Editing a minibinder against a DUF985 domain-containing protein

The target was a DUF985 domain-containing protein from Hyphomicrobiales.

Target sequence: MPAQTWDDIAPDMALADVAAKLRLHQHGDGHFENSETAGQRLVLLGAGDLLAWQRQNAATTWTWVAGAALALSVSADGHDAQAFHLNNGDDTVAVDIGVWHTCETLGRWSLIAITCPATGQPETEYATPDWYPVPRRATDS

Starting binder: SYELEMLEEDREMLEDELLKLSAEIRRARRAGDKKAVREVSEDIDMTDDIHIETQREIRRLKAQ

Co-folded model of the target and the binder:
Amino acid sequence: MPAQTWDDIAPDMALADVAAKLRLHQHGDGHFENSETAGQRLVLLGAGDLLAWQRQNAATTWTWVAGAALALSVSADGHDAQAFHLNNGDDTVAVDIGVWHTCETLGRWSLIAITCPATGQPETEYATPDWYPVPRRATDS
Amino acid sequence: SYELEMLEEDREMLEDELLKLSAEIRRARRAGDKKAVREVSEDIDMTDDIHIETQREIRRLKAQ
């Protein structure tokens, strides 16, 4: 994609205008994402959007692009979680194969690029709906 | 410096608050409470503005 696409994305834009400008499609009632991925996904999370806890059979790299900070939580063992806040320029976090992760925006919206260096389409496993990232001590009782 | 340390603490508190507001707006939407969605959204906007300004000040001090 042209580098100028990101230069036109201001933090005070409405979420709907960002989605339209980048030709993103809403996933159900939740976040927006692009439908044409060549190893890169663009994800636009609005306030209150939370990706279900998930893991994939391929590694991914998460890069903050624009908007508010993103809280990305990861758990390798499914019990303890570590959070990262991606909020600046080239902030990037690698999520290894099989690592549970979730994310949400810390503001009005966040635009994130997710790249997968492996070719093909990774399989995604979702956690059960009653599993959440915050209460580490109580999760496996 | 003391000033930078205080701003970093403020940033962390603001990020904690924004996480709480994110959970609040999710709950309000699930309940169909449109008044609460609007009120929490305004709180998010206001808190996010302060957070952006705090981050700008941190970056300014680090550039000195």

All structures here were computed, and each change in binding was a prediction rather than a measurement.

The first mutant, Leu18Met with Leu19Asn in the binder's first helix, scored below the starting design. Met18 kept the contact with target Leu106 and added Gly107, but polar Asn19 only grazed target Glu104 and Leu106, where leucine had packed. Binder Glu15, Ile44 and Asp45 also lost some packing. Giving up hydrophobic cover on target Leu106 was a plausible cost, and the starting design remained the parent sequence.

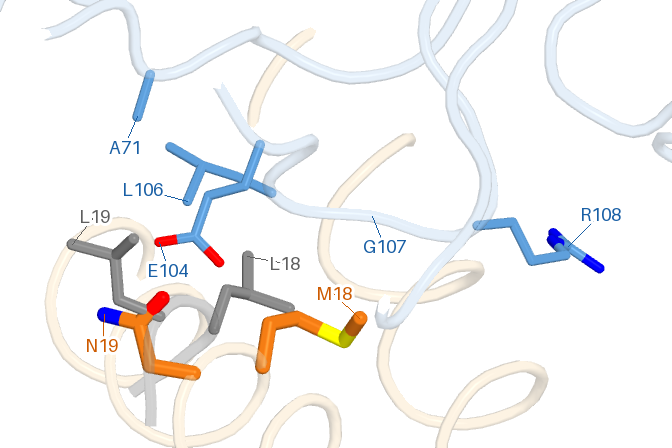
Leu18Met and Leu19Asn near target Glu104, Leu106 and Gly107, with old side chains gray, new ones orange and target residues blue. Throughout, dashed lines are the polar contacts of just the one model drawn; the discussion ignores those that don't recur across predictions.

Arg29Pro with Gln55Val was predicted to bind far worse. In the first helix, Arg29 had hydrogen-bonded to the backbone of target Ala47, while Gln55 in the second had just brushed target Asn87. The mutant could not be placed reliably. Proline cannot donate that bond and tends to break helices, making it the likelier culprit.

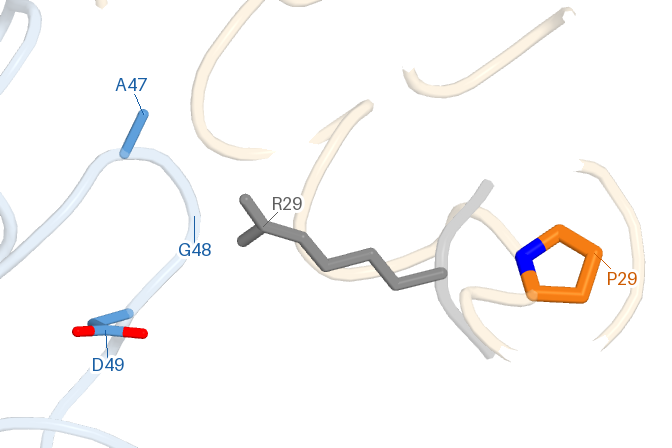
Arg29Pro overlaid on the earlier pose, beside target Ala47, Gly48 and Asp49.

Ser22Gln with Ile52Leu was a better predicted binder and became the parent sequence. Ser22 had hydrogen-bonded to target Glu104. The longer Gln22 instead bonded to the backbone of target Gly48 and Gly107 and lay against Ala47 and Thr105. Binder position 52 only skimmed target Arg108 either way, so the contacts pointed to glutamine's reach, although neither edit was tested alone.

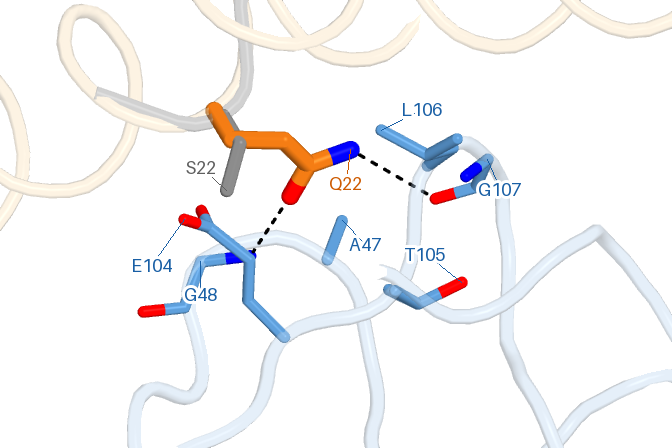
Ser22Gln among target Ala47, Gly48, Glu104, Thr105 and Gly107.

Arg26Ser with Arg59Thr scored far below the new parent sequence. Binder Arg26 had rested on target Gly48 and Leu50, hydrogen-bonded to the Gly48 backbone and formed a salt bridge with Glu104. Binder Arg59 had touched target Asn88. No dependable binding mode emerged, perhaps because the replacements lacked arginine's length and charge.

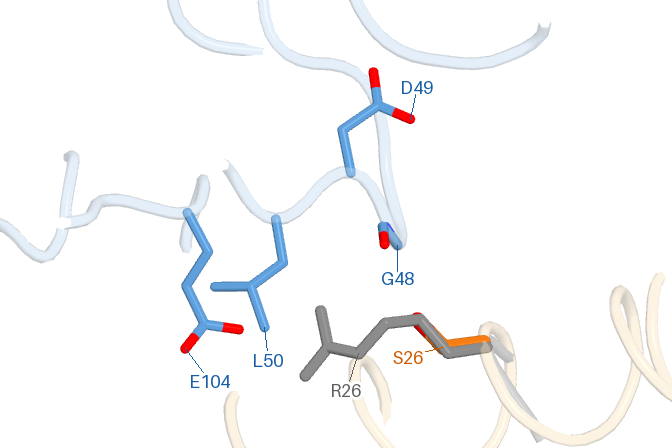
Arg26Ser overlaid on the earlier pose, near target Gly48, Leu50 and Glu104.

In the second helix, Asp45Tyr with Asp48Tyr was predicted to be very harmful. Both aspartates had contacted target Arg108, with binder Asp48 supplying a salt bridge and a backbone hydrogen bond while also touching target Gly107. The mutant's placement was uncertain, but two bulky, neutral rings probably suited this positively charged loop poorly.

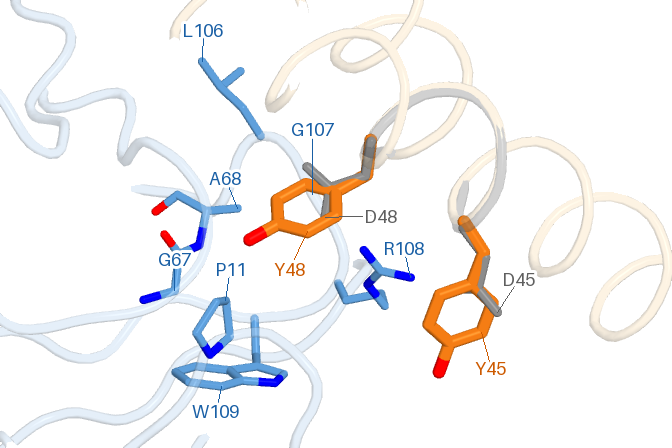
Asp45Tyr and Asp48Tyr on the earlier pose, around target Gly107 and Arg108.

Gln22Leu with Arg26Thr made a much poorer predicted binder. Leucine's side chain could not reproduce glutamine's hydrogen bonds to target Gly48 and Gly107, and threonine had no charge to pair with target Glu104. Either loss might explain why no convincing complex appeared.

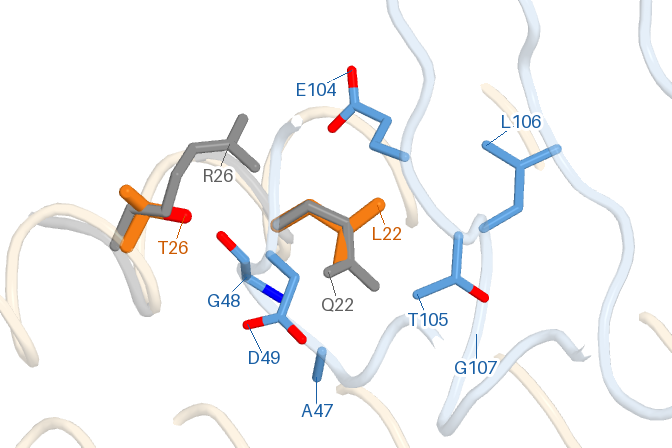
Gln22Leu and Arg26Thr on the earlier pose, with target Gly48, Glu104 and Gly107.

Glu15Arg with Asp48Asn was predicted to bind much more weakly. Glu15, in the binder's first helix, had hydrogen-bonded to target His85 and packed against His85 and Leu106. Arginine reversed its charge, while asparagine kept roughly the shape of binder Asp48 without the charge that attracted target Arg108. With no trustworthy pose, the two effects could not be separated.

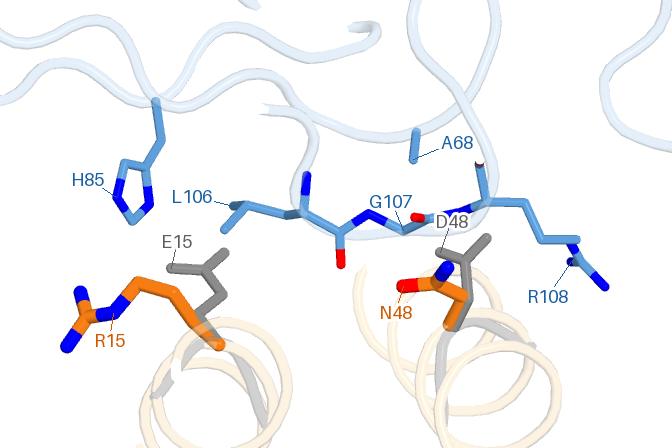
Glu15Arg and Asp48Asn on the earlier pose, with target His85, Leu106 and Arg108.

The combination of Leu18Tyr, Leu19Phe, Asp45Leu and Asp48Ser scored far below the parent sequence. Aromatic rings replaced both leucines lying on target Leu106, and two negative charges beside target Arg108 disappeared. Crowding and a lost salt bridge were reasonable suspects, though the model was too uncertain to show either.

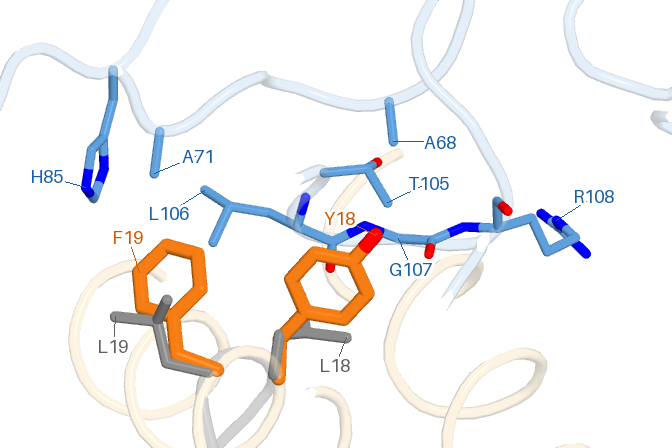
Leu18Tyr and Leu19Phe on the earlier pose, near target Ala71, His85 and Leu106.

Leu18Pro with Ile44Leu was predicted to bind worse. The binder adopted a different pose, in which Pro18 had no lasting contact to replace the one with target Leu106, and Leu44 met target Asn87 rather than Gly107. Proline may have distorted the first helix as well as removing hydrophobic packing.

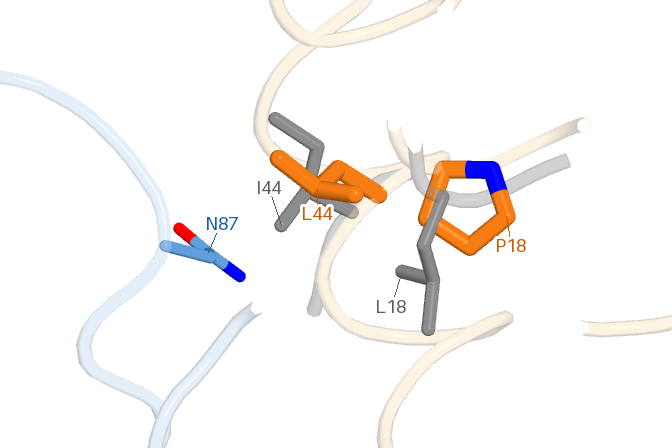
Leu18Pro and Ile44Leu with target Asn87, the old binder overlaid on the new pose.

Ser41Ala with Gln55Asn was predicted to be harmless, scoring about level with the parent sequence, and was not kept. Binder position 41 had no consistent partner, and Asn55 brushed target Asn87 as lightly as glutamine had. Binder Gln22 gained a hydrogen bond to the backbone of target Leu106, without evident benefit.

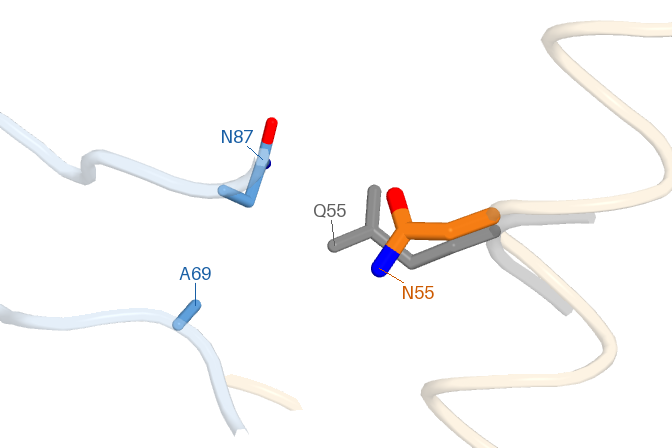
Gln55Asn beside target Ala69 and Asn87.

With Arg26Glu and Asp45Glu, the design was predicted to bind far worse. Glu45 preserved the charge next to target Arg108, but Glu26 put an acid where arginine had paired with target Glu104. Repulsion there seemed likely, although the mutant had no well-defined position on the target.

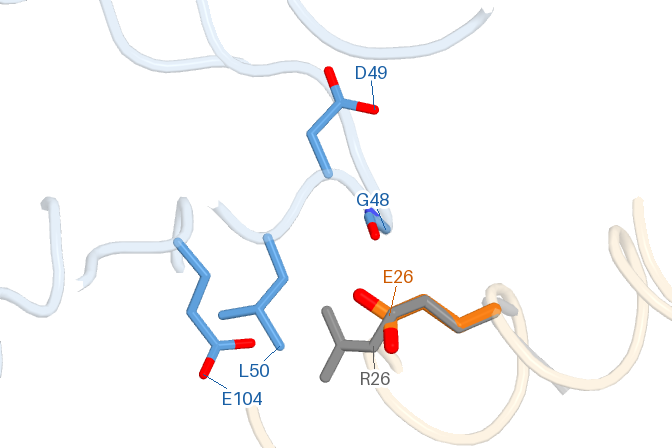
Arg26Glu on the earlier pose, near target Asp49, Leu50 and Glu104.

Gln22His with Arg26Phe was a far poorer predicted binder. Phenylalanine offered bulk but no salt bridge to target Glu104, and histidine's rigid ring may have missed the backbone groups of target Gly48 and Gly107 that glutamine had reached. No reliable complex was available to check this.

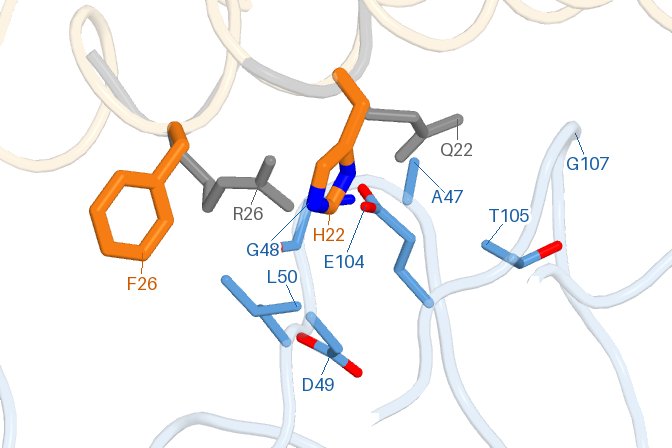
Gln22His and Arg26Phe on the earlier pose, with target Gly48, Leu50, Glu104 and Gly107.

Lys34Ala with Asp45Ser scored above the parent sequence and replaced it. Position 34, in the binder's second helix, made no stable contact before or after, and Ser45 lay against target Arg108 as aspartate had. Binder Gln22 picked up a hydrogen bond to the backbone of target Thr105, but contacts at the edited positions did not explain the gain.

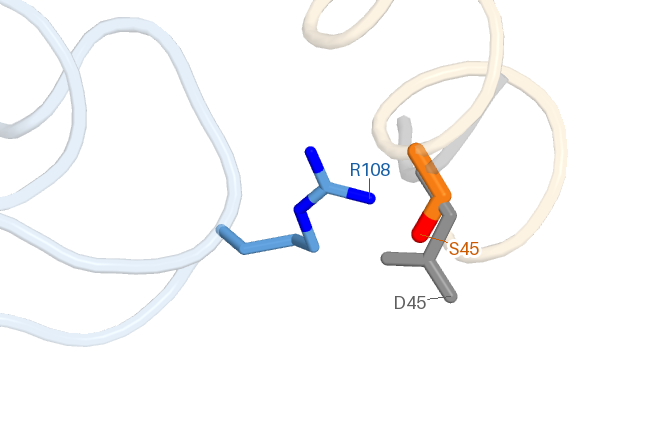
Asp45Ser next to target Arg108.

Glu15Tyr with Asp48Leu was predicted to be strongly harmful. These edits removed the carboxylates that had bonded to target His85 and Arg108, and the binding mode became uncertain. As with the earlier edits to this pair, the result suggested that at least one acid mattered.

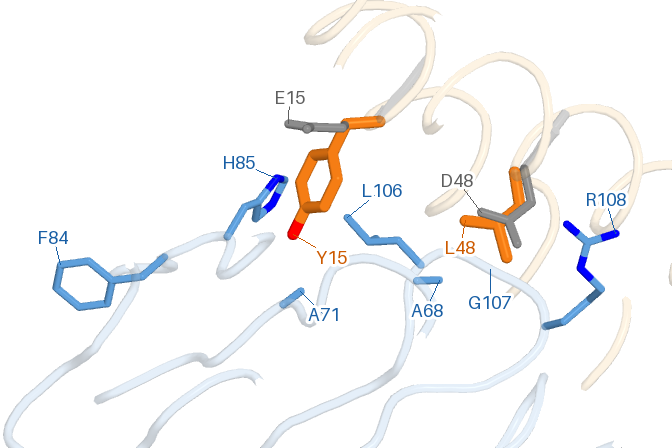
Glu15Tyr and Asp48Leu on the earlier pose, near target His85, Leu106 and Arg108.

The mutant carrying Ile25Leu, Val37Ala, His51Ser and Gln55Arg was predicted to bind more tightly and became the parent sequence. Where Gln55 had hardly reached target Asn87, the longer Arg55 packed against it and hydrogen-bonded to the backbone of target Gly67 and Asn87. Binder Leu25 extended its position's packing from target Ala47 to include Gly48. Binder position 37 still had no regular partner, and Ser51 lost histidine's faint touch on target Ala69.

Elsewhere, binder Arg11 met target Asn87, and binder Glu15 gained packing with target Ala69 and a hydrogen bond to Asn87. In exchange, binder Gln22 left target Ala47, and binder Arg26 lost its bond to the target's Gly48 backbone. Better engagement around target Asn87 probably helped, but the credit belonged to the four edits together.

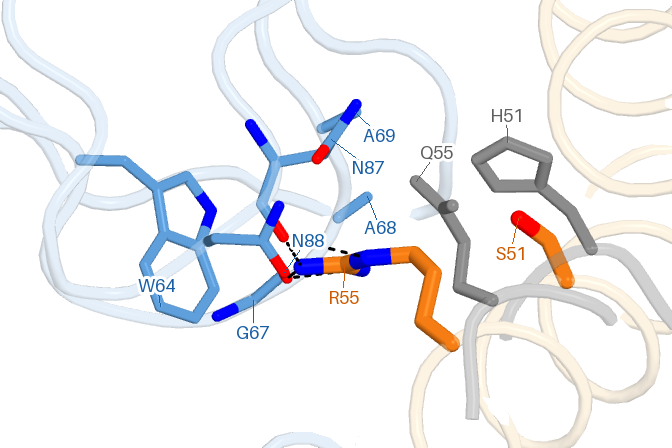
Gln55Arg and His51Ser near target Gly67, Ala69 and Asn87.

Leu25Ile, Ser45Ala, Leu52Gln and Arg55Ala together scored far below that parent sequence. Alanine could not make arginine's bonds to target Gly67 and Asn87, and polar glutamine replaced a leucine that by then rested on target Pro11. The other edits changed side chains touching target Ala47, Gly48 and Arg108. No credible pose remained, and any of the four could have contributed.

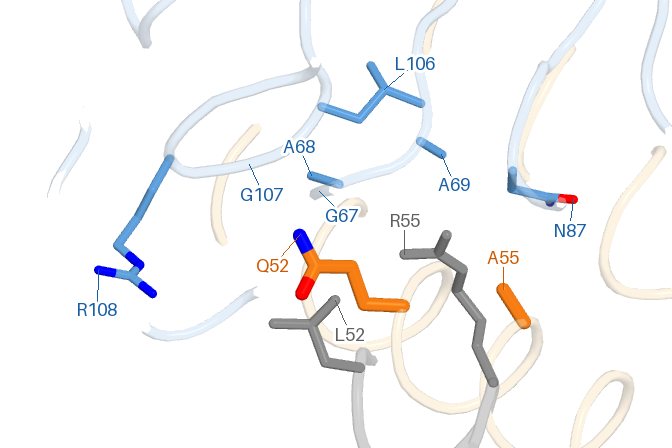
Arg55Ala and Leu52Gln with target Gly67, Asn87 and Arg108.

Asp10Arg with Arg59Lys left predicted binding about unchanged, so the parent sequence was retained. Neither binder position held a persistent target contact in this parent sequence or the mutant, which probably explained why even a charge reversal was tolerated.

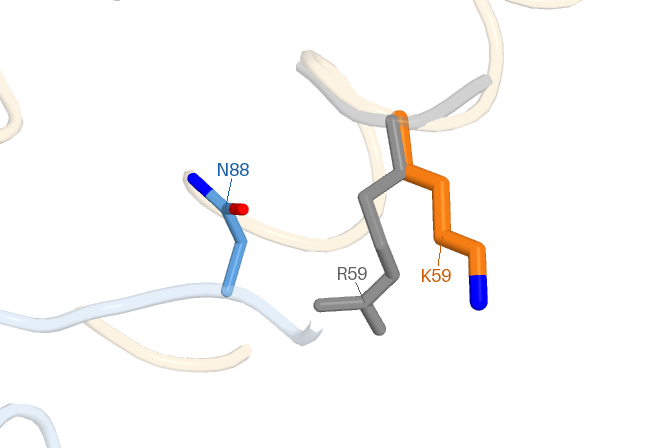
Arg59Lys with target Asn88.

The best design carried Ser22Gln, Ile25Leu, Lys34Ala, Val37Ala, Asp45Ser, His51Ser, Ile52Leu and Gln55Arg. It was a far better predicted binder than the start, with a confidently modelled interface.

Final binder: SYELEMLEEDREMLEDELLKLQAELRRARRAGDAKAAREVSEDISMTDDISLETRREIRRLKAQ

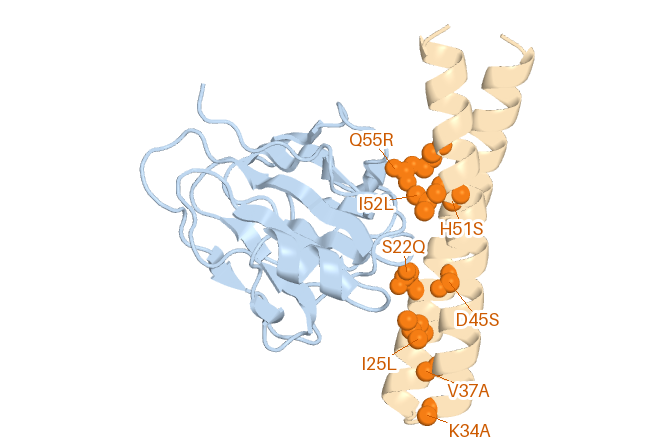
The final complex, with the target pale blue, the binder pale orange and side chains that differ from the start as orange spheres.

On the binder's first helix, the predictions favored leucines at 18 and 19 to cover target Leu106, and glutamate at 15 to hydrogen-bond with target His85 and Asn87. Position 22 suited glutamine, long enough to bond to the backbone of target Gly48, Thr105 and Gly107. Position 26 suited arginine, which paired with target Glu104. Binder Leu25 and Arg29 held the target's Ala47 loop through packing and a backbone hydrogen bond.

On the second helix, they favored aspartates at 48 and 49 for salt bridges to target Arg108, with a small serine sufficient at 45. Hydrophobic Ile44 and Leu52 covered target Gly107 and Pro11, respectively, and arginine at 55 reached the backbone of target Gly67 and Asn87.

The predictions argued against prolines in the first helix, and against polar or aromatic replacements in the binder's Leu18 and Leu19 pair. Every mutant that replaced binder Glu15, Gln22, Arg26, Asp48 or Arg55 was predicted to bind far worse. Those edits always came with others, so their individual costs remained unknown, but the predictions favored keeping all five residues.